# Mutating a nanobody against an Enterococcus lysozyme family protein

The surface covered by this nanobody was mostly helical, with a hydrophobic patch of leucine and valine bordered by acidic and polar side chains. It belongs to a lysozyme family protein from Enterococcus, and the sequence here may represent a single domain.

Target sequence: SLPTSFDKEPLWTAVQAYNFGKDYIAYVKNHGGENTVELAEAYSKDVLSPLLGNEEGKQYRYWRIQSLLYNGGYLYHNGGNMFYPDIVKMNEKIIETYEKVFK

Starting nanobody: QVQLVESGGGLVQAGGTLKLSCAASGSISSLEGMAWYRQAPGKQRELVASILRSDGTYYADSVKGRFTISKDNAENTLYLRMNSLKPEDTAVYYCKAIDTYRYRASKYWGQGTQVTVSS

All structures and effects described here were computed from predicted models, and none was measured. Numbering runs sequentially along each chain and follows no antibody scheme. Each mutant was built on, and compared with, the best design so far, called the reference.

## G33E and Y101W

Binder G33 in CDR1 only grazed target L51, and binder Y101 in CDR3 made similarly faint contact with target H31. The double mutant was predicted to bind far worse. It could not be placed reliably on the target, so its contacts were unknown. Glutamate may have pushed bulk and charge against the hydrophobic patch, although the tryptophan could also have contributed.

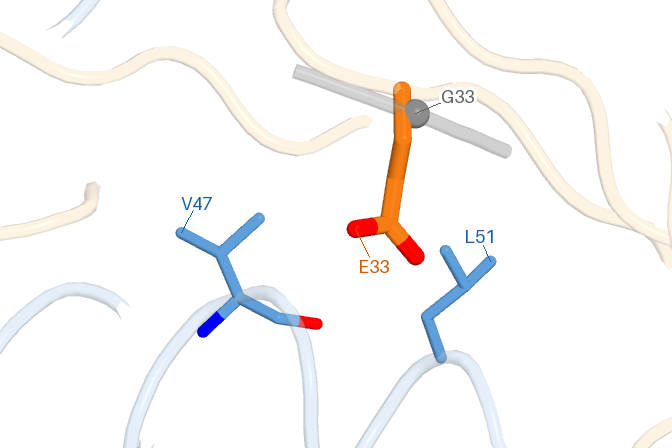
G33E beside target V47 and L51, with the old side chain in gray, the new one in orange and target residues in blue. These views use one predicted model apiece and draw its polar contacts as dashes; a bond that most other predictions lack is treated as absent in the text.

## G33W and R53H

The glycine near target L51 became tryptophan, while histidine replaced CDR2 residue R53, which lay against target D23 and A26 and hydrogen-bonded to D23 through its backbone. The calculation strongly disfavored this pair and gave no dependable binding mode. A lack of room at position 33 would fit both glycine replacements, but neither was made alone.

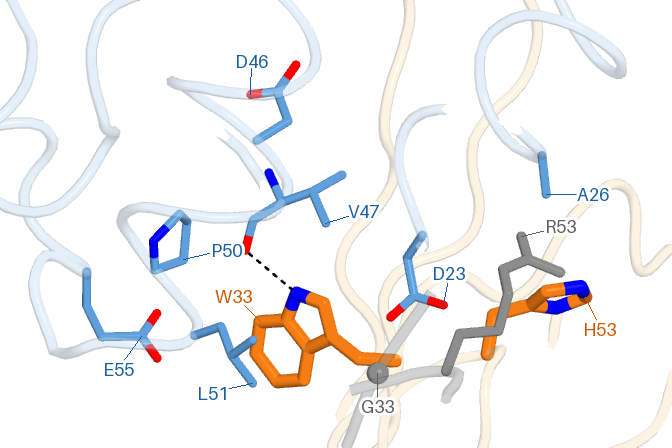
G33W and R53H with target residues including D23, A26, V47 and L51.

## R53G and T100V

This mutant removed the binder arginine side chain resting on target D23 and A26. It also changed T100 in CDR3, which touched target Y27 and hydrogen-bonded to H31. Together the mutations were predicted to impair binding severely, leaving the complex uncertain. Valine resembles threonine in shape but lacks its hydroxyl, and glycine makes a loop more flexible, so either could have been costly.

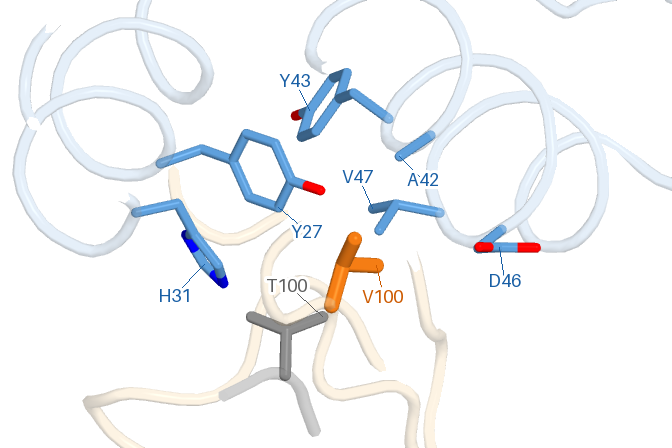
T100V overlaid on the reference pose, near target Y27, H31 and Y43.

## L52F and K107Y

Binder L52 in CDR2 contacted target L51. Binder K107 in CDR3 lay against target P50 and formed a salt bridge with E55. With aromatic residues at both positions, the nanobody was predicted to bind better, and this mutant became the reference.

F52 reached target L48, L51 and L52, while Y107 settled against target D46 and hydrogen-bonded to its backbone. Binder W109 also gained contact with target E55. Broader coverage of the leucines or the new hydrogen bond may have outweighed the lost salt bridge, but the two contributions could not be separated.

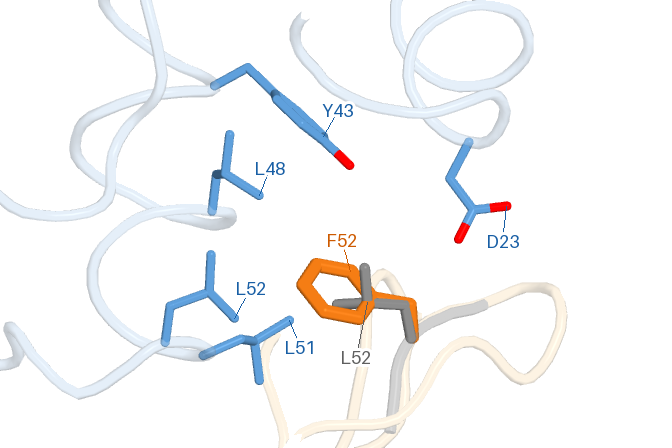
L52F among target D23, Y43, L48, L51 and L52.

## G33E and Y58H

Glutamate at binder position 33, beside target L51, was now paired with histidine in place of Y58, a CDR2 residue touching target L52. The combination was predicted to be highly deleterious, and no trustworthy arrangement of the chains emerged. Crowding at position 33 was again plausible, though this mutant alone could not exclude an effect of the histidine.

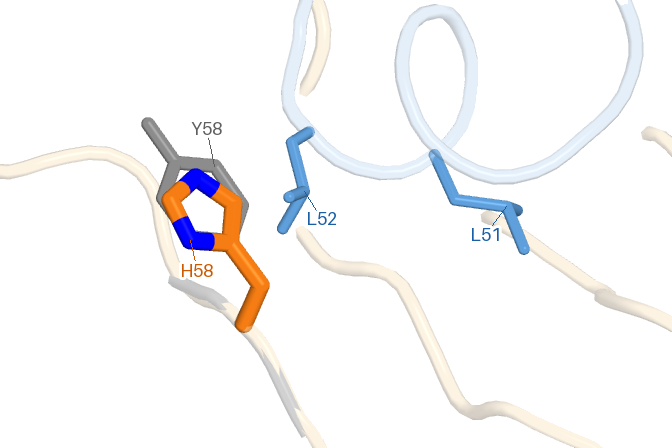
Y58H overlaid on the reference pose, beside target L51 and L52.

## Y58N

The binder tyrosine against target L52 was next changed by itself, to asparagine. This mutant outperformed the reference in silico and replaced it, carrying L52F and K107Y forward. N58 still touched target L52, and binder W109 lost its contact with target E55. These contacts did not explain the gain, though a compact polar residue may suit the edge of the leucine patch.

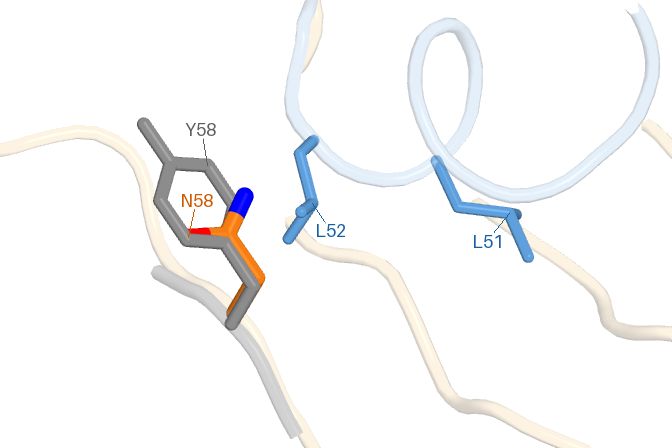
Y58N next to target L51 and L52.

## F52N

Asparagine replaced binder F52, whose ring spanned target L48, L51 and L52. The mutation was predicted to be neutral, and phenylalanine stayed. N52 gave up the leucine contacts and hydrogen-bonded to target D23 instead. One interaction apparently compensated for the other, suggesting that this position could use either the hydrophobic patch or its polar neighbor.

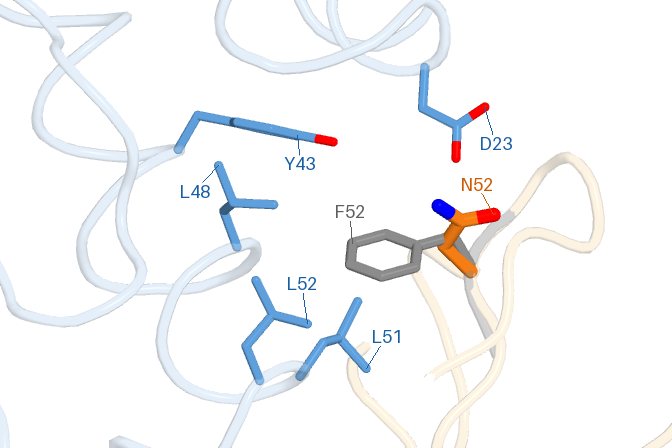
F52N with target D23, Y43, L48, L51 and L52.

## S54D

Binder S54 in CDR2 hydrogen-bonded to target D23 through both its backbone and its side chain. Aspartate here was predicted to impair binding. D54 kept the backbone bond and touched target K22 and D23, but the side-chain bond was gone and two negative charges now sat close together. That loss and the repulsion probably outweighed any help from the lysine.

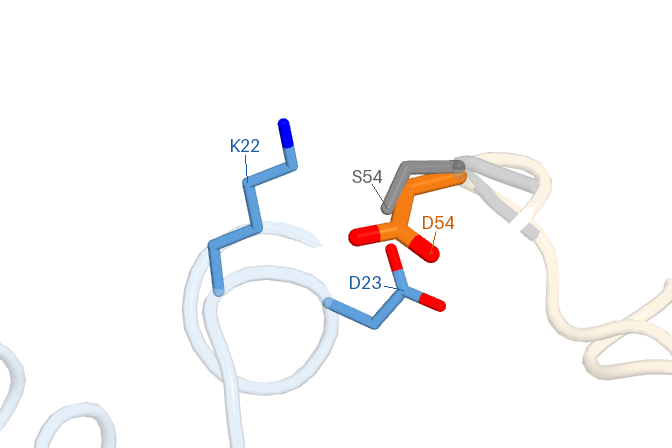
S54D beside target K22 and D23.

## G33E and A105V

G33E, next to target L51, was combined with valine at binder A105, a CDR3 residue resting on target D46. The mutant underperformed badly in silico, with no pose reliable enough to interpret. Valine might have crowded D46, but the simpler inference was that position 33 tolerated glutamate poorly, whichever mutation accompanied it.

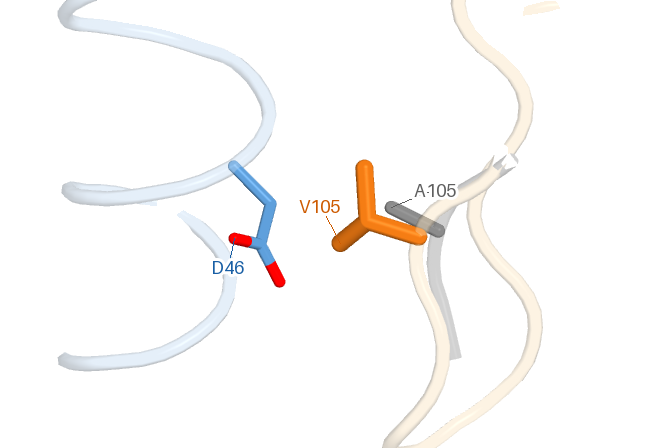
A105V overlaid on the reference pose, next to target D46.

## A35L

Binder A35 in CDR1 only brushed target L51. Enlarging it to leucine left predicted binding about the same, and the mutation was not kept. L35 made fuller contact with L51, so there seemed to be room for it, but the added hydrophobic contact brought no evident reward.

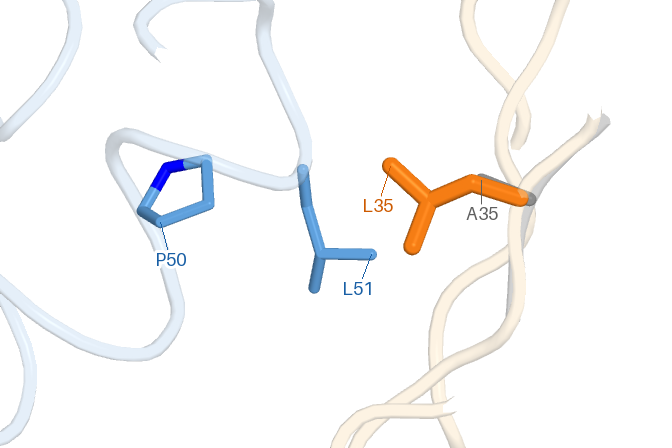
A35L near target P50 and L51.

## S50N

In CDR2, binder S50 sat against target L51 and hydrogen-bonded to its backbone. The calculation disfavored asparagine here. N50 still touched L51 but lost the bond. In the binder framework, Y37 gained a hydrogen bond to the target P50 backbone, and L47 met target L52 and G53. Those gains apparently could not replace a short, well-placed hydroxyl.

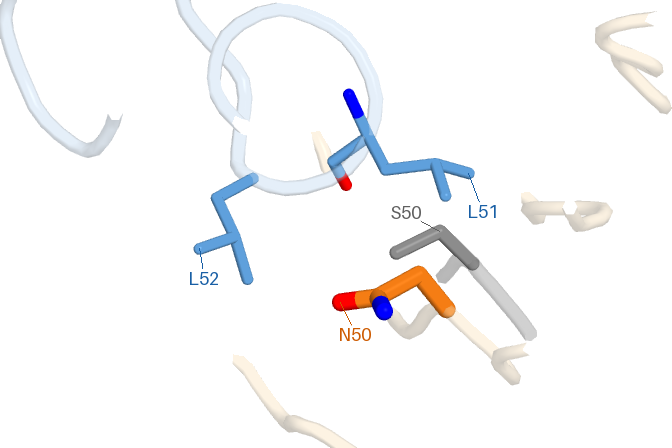
S50N beside target L51 and L52.

## Y103N and Y107H

Two binder tyrosines in CDR3 changed together: Y103, which touched target L39, and Y107, which lay on target D46 and bonded to its backbone. The pair was predicted to be neutral and was not adopted.

N103 only skimmed target H31 and L39, whereas H107 preserved both D46 interactions and added target P50. Binder Y37 switched its hydrogen bond from target E55 to the P50 backbone, and binder L47 reached target L52 and G53. Histidine seemed able to do the tyrosine's job, although opposing effects could have canceled.

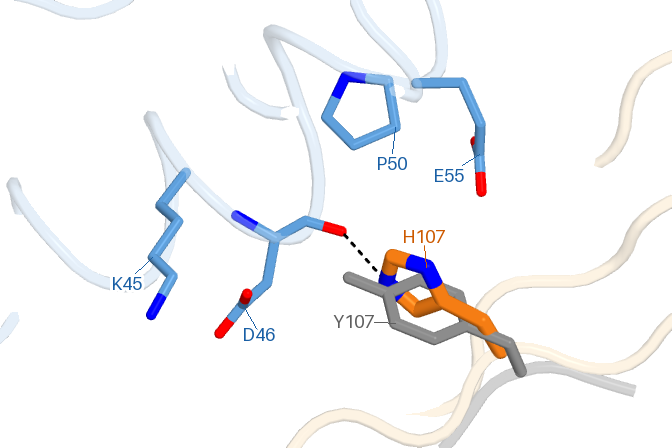
Y107H with target K45, D46, P50 and E55.

## N58H

Binder N58, in contact with target L52, became histidine. The calculation favored neither residue, so asparagine remained. H58 kept the same contact, consistent with a site that accepts modestly sized polar groups. This also pointed to G33E as the likely problem in the earlier pairing with Y58H.

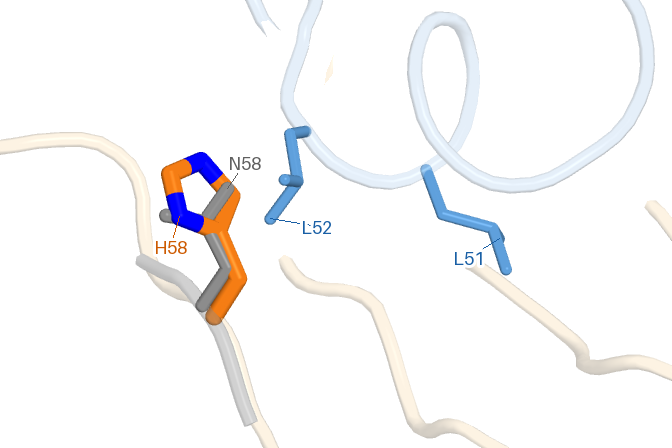
N58H next to target L51 and L52.

## S50D and Y107N

Both original binder residues hydrogen-bonded to the target backbone, S50 at L51 and Y107 at D46. The double mutant was predicted to bind worse. D50 touched L51 without the bond, and N107 made no consistent target contact. Aspartate normally cannot donate a side-chain hydrogen bond as serine does, and asparagine was probably too short to reach D46. Either loss could have mattered.

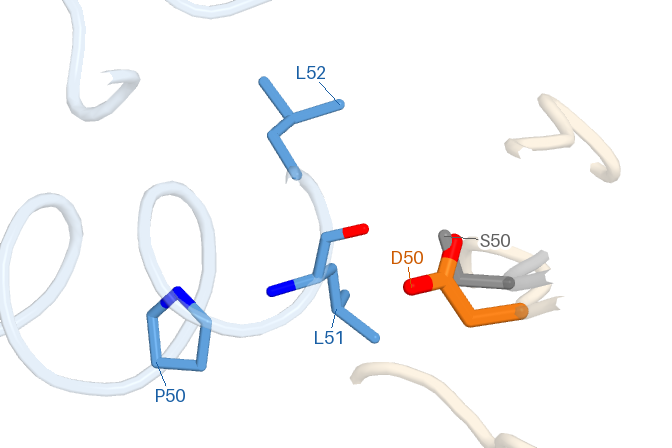
S50D near target P50, L51 and L52.

## N58W

Tryptophan took the place of binder N58 beside target L52. This mutant underperformed the reference in silico, even though W58 touched both target L52 and G53. As with the original tyrosine, a large aromatic ring seemed less suitable here than a smaller polar group.

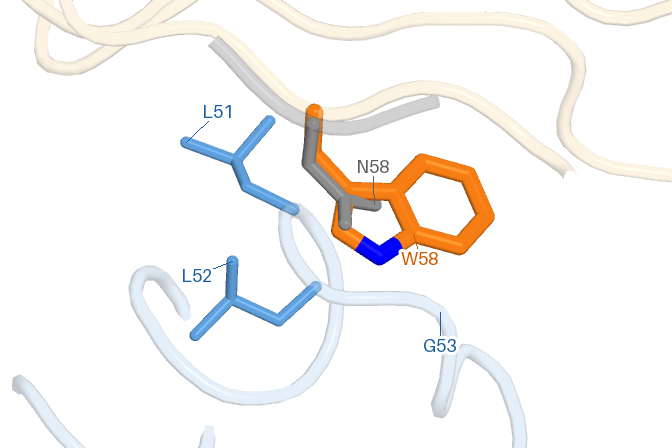
N58W with target L51, L52 and G53.

## N58I

The same binder asparagine on target L52 was changed to isoleucine. The mutation was predicted to be strongly deleterious. I58 still touched L52, so the contacts did not account for the drop. Lost polarity, or branching close to the backbone, may have been responsible.

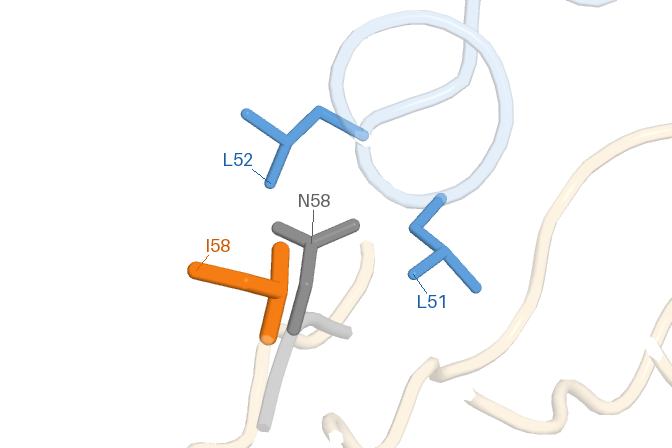
N58I beside target L51 and L52.

## E32Y

In the reference, binder E32 in CDR1 lay against target Y27 and V47. Tyrosine was disfavored by the calculation. Y32 nevertheless contacted target A26, Y27, H31 and V47, and hydrogen-bonded to N30 and the A26 backbone. Meanwhile, binder R53 lost target A26 and binder S54 gained target K22. The ring may have won its contacts by disturbing how CDR2 sat.

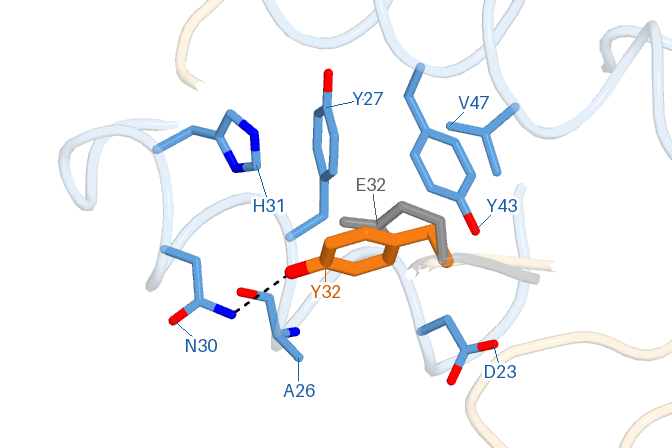
E32Y among target residues including A26, Y27, N30, H31 and V47.

## Y103L

Leucine replaced binder Y103, which leaned on target L39. The mutant performed about as well as the reference in silico and was not carried forward. L103 maintained the L39 contact, suggesting that neither the ring nor its hydroxyl was essential.

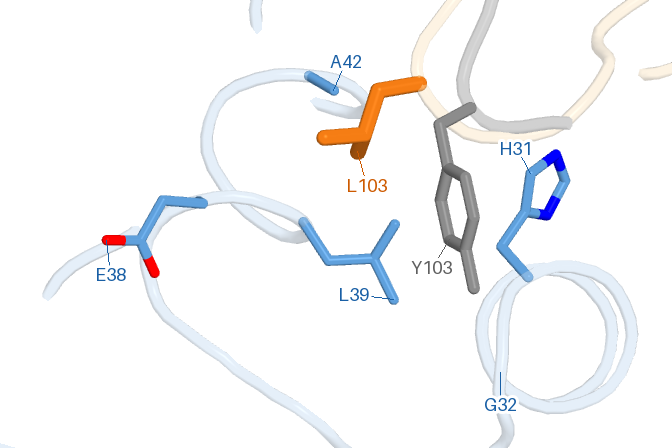
Y103L near target H31, E38, L39 and A42.

## F52Y and S54G

This mutant added a hydroxyl to binder F52, which covered target L48, L51 and L52, and removed the binder S54 side chain that bonded to target D23. It was predicted to bind far worse, and its position on the target was unresolved. A hydroxyl buried among leucines, a lost hydrogen bond or a looser CDR2 could each have contributed.

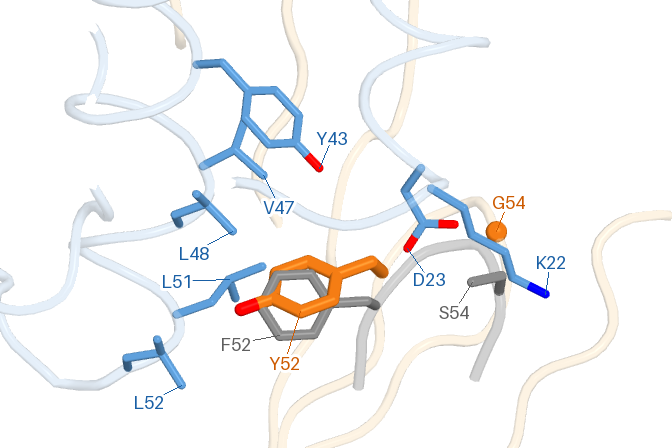
F52Y and S54G with target residues including D23, L48, L51 and L52.

## The best design and what the target wants

The best design carried L52F, Y58N and K107Y. It was predicted to bind far better than the starting nanobody, with moderate confidence in the modeled interface.

Final nanobody: QVQLVESGGGLVQAGGTLKLSCAASGSISSLEGMAWYRQAPGKQRELVASIFRSDGTNYADSVKGRFTISKDNAENTLYLRMNSLKPEDTAVYYCKAIDTYRYRASYYWGQGTQVTVSS

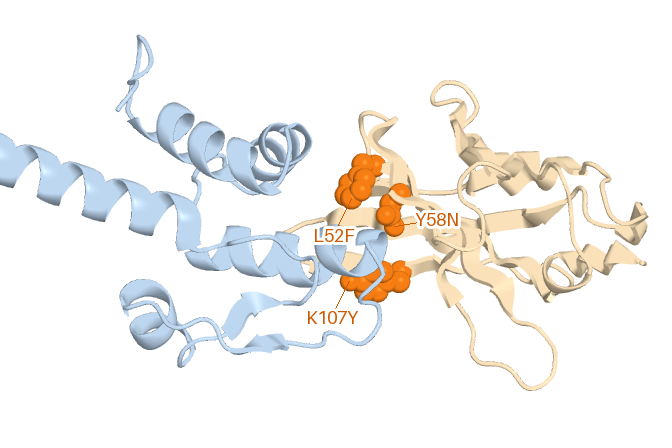
The whole final complex, with the target in pale blue, the binder in pale orange and side chains that differ from the start as orange spheres.

The predictions favored a binder that covered the hydrophobic patch and made well-placed polar contacts around it. Binder F52 and I98 together covered target V47, L48, L51 and L52, although asparagine at position 52 did about as well while bonding to target D23. Serine was preferred at binder positions 50 and 54, where it bonded to the target L51 backbone and to D23, respectively. Tyrosine or histidine at binder position 107 reached the target D46 backbone. Binder T100 bonded to target H31 and binder K96 paired with target E55, though neither was tested alone.

At binder position 58, the calculation favored asparagine or histidine over tyrosine, tryptophan and isoleucine, while positions 35 and 103 tolerated leucine. It disfavored an acidic residue beside target D23 and tyrosine at binder position 32. It also argued for keeping binder G33, since every mutant that enlarged it fared far worse, albeit always alongside a second mutation. On this surface, extra contacts alone were a poor guide to better predicted binding.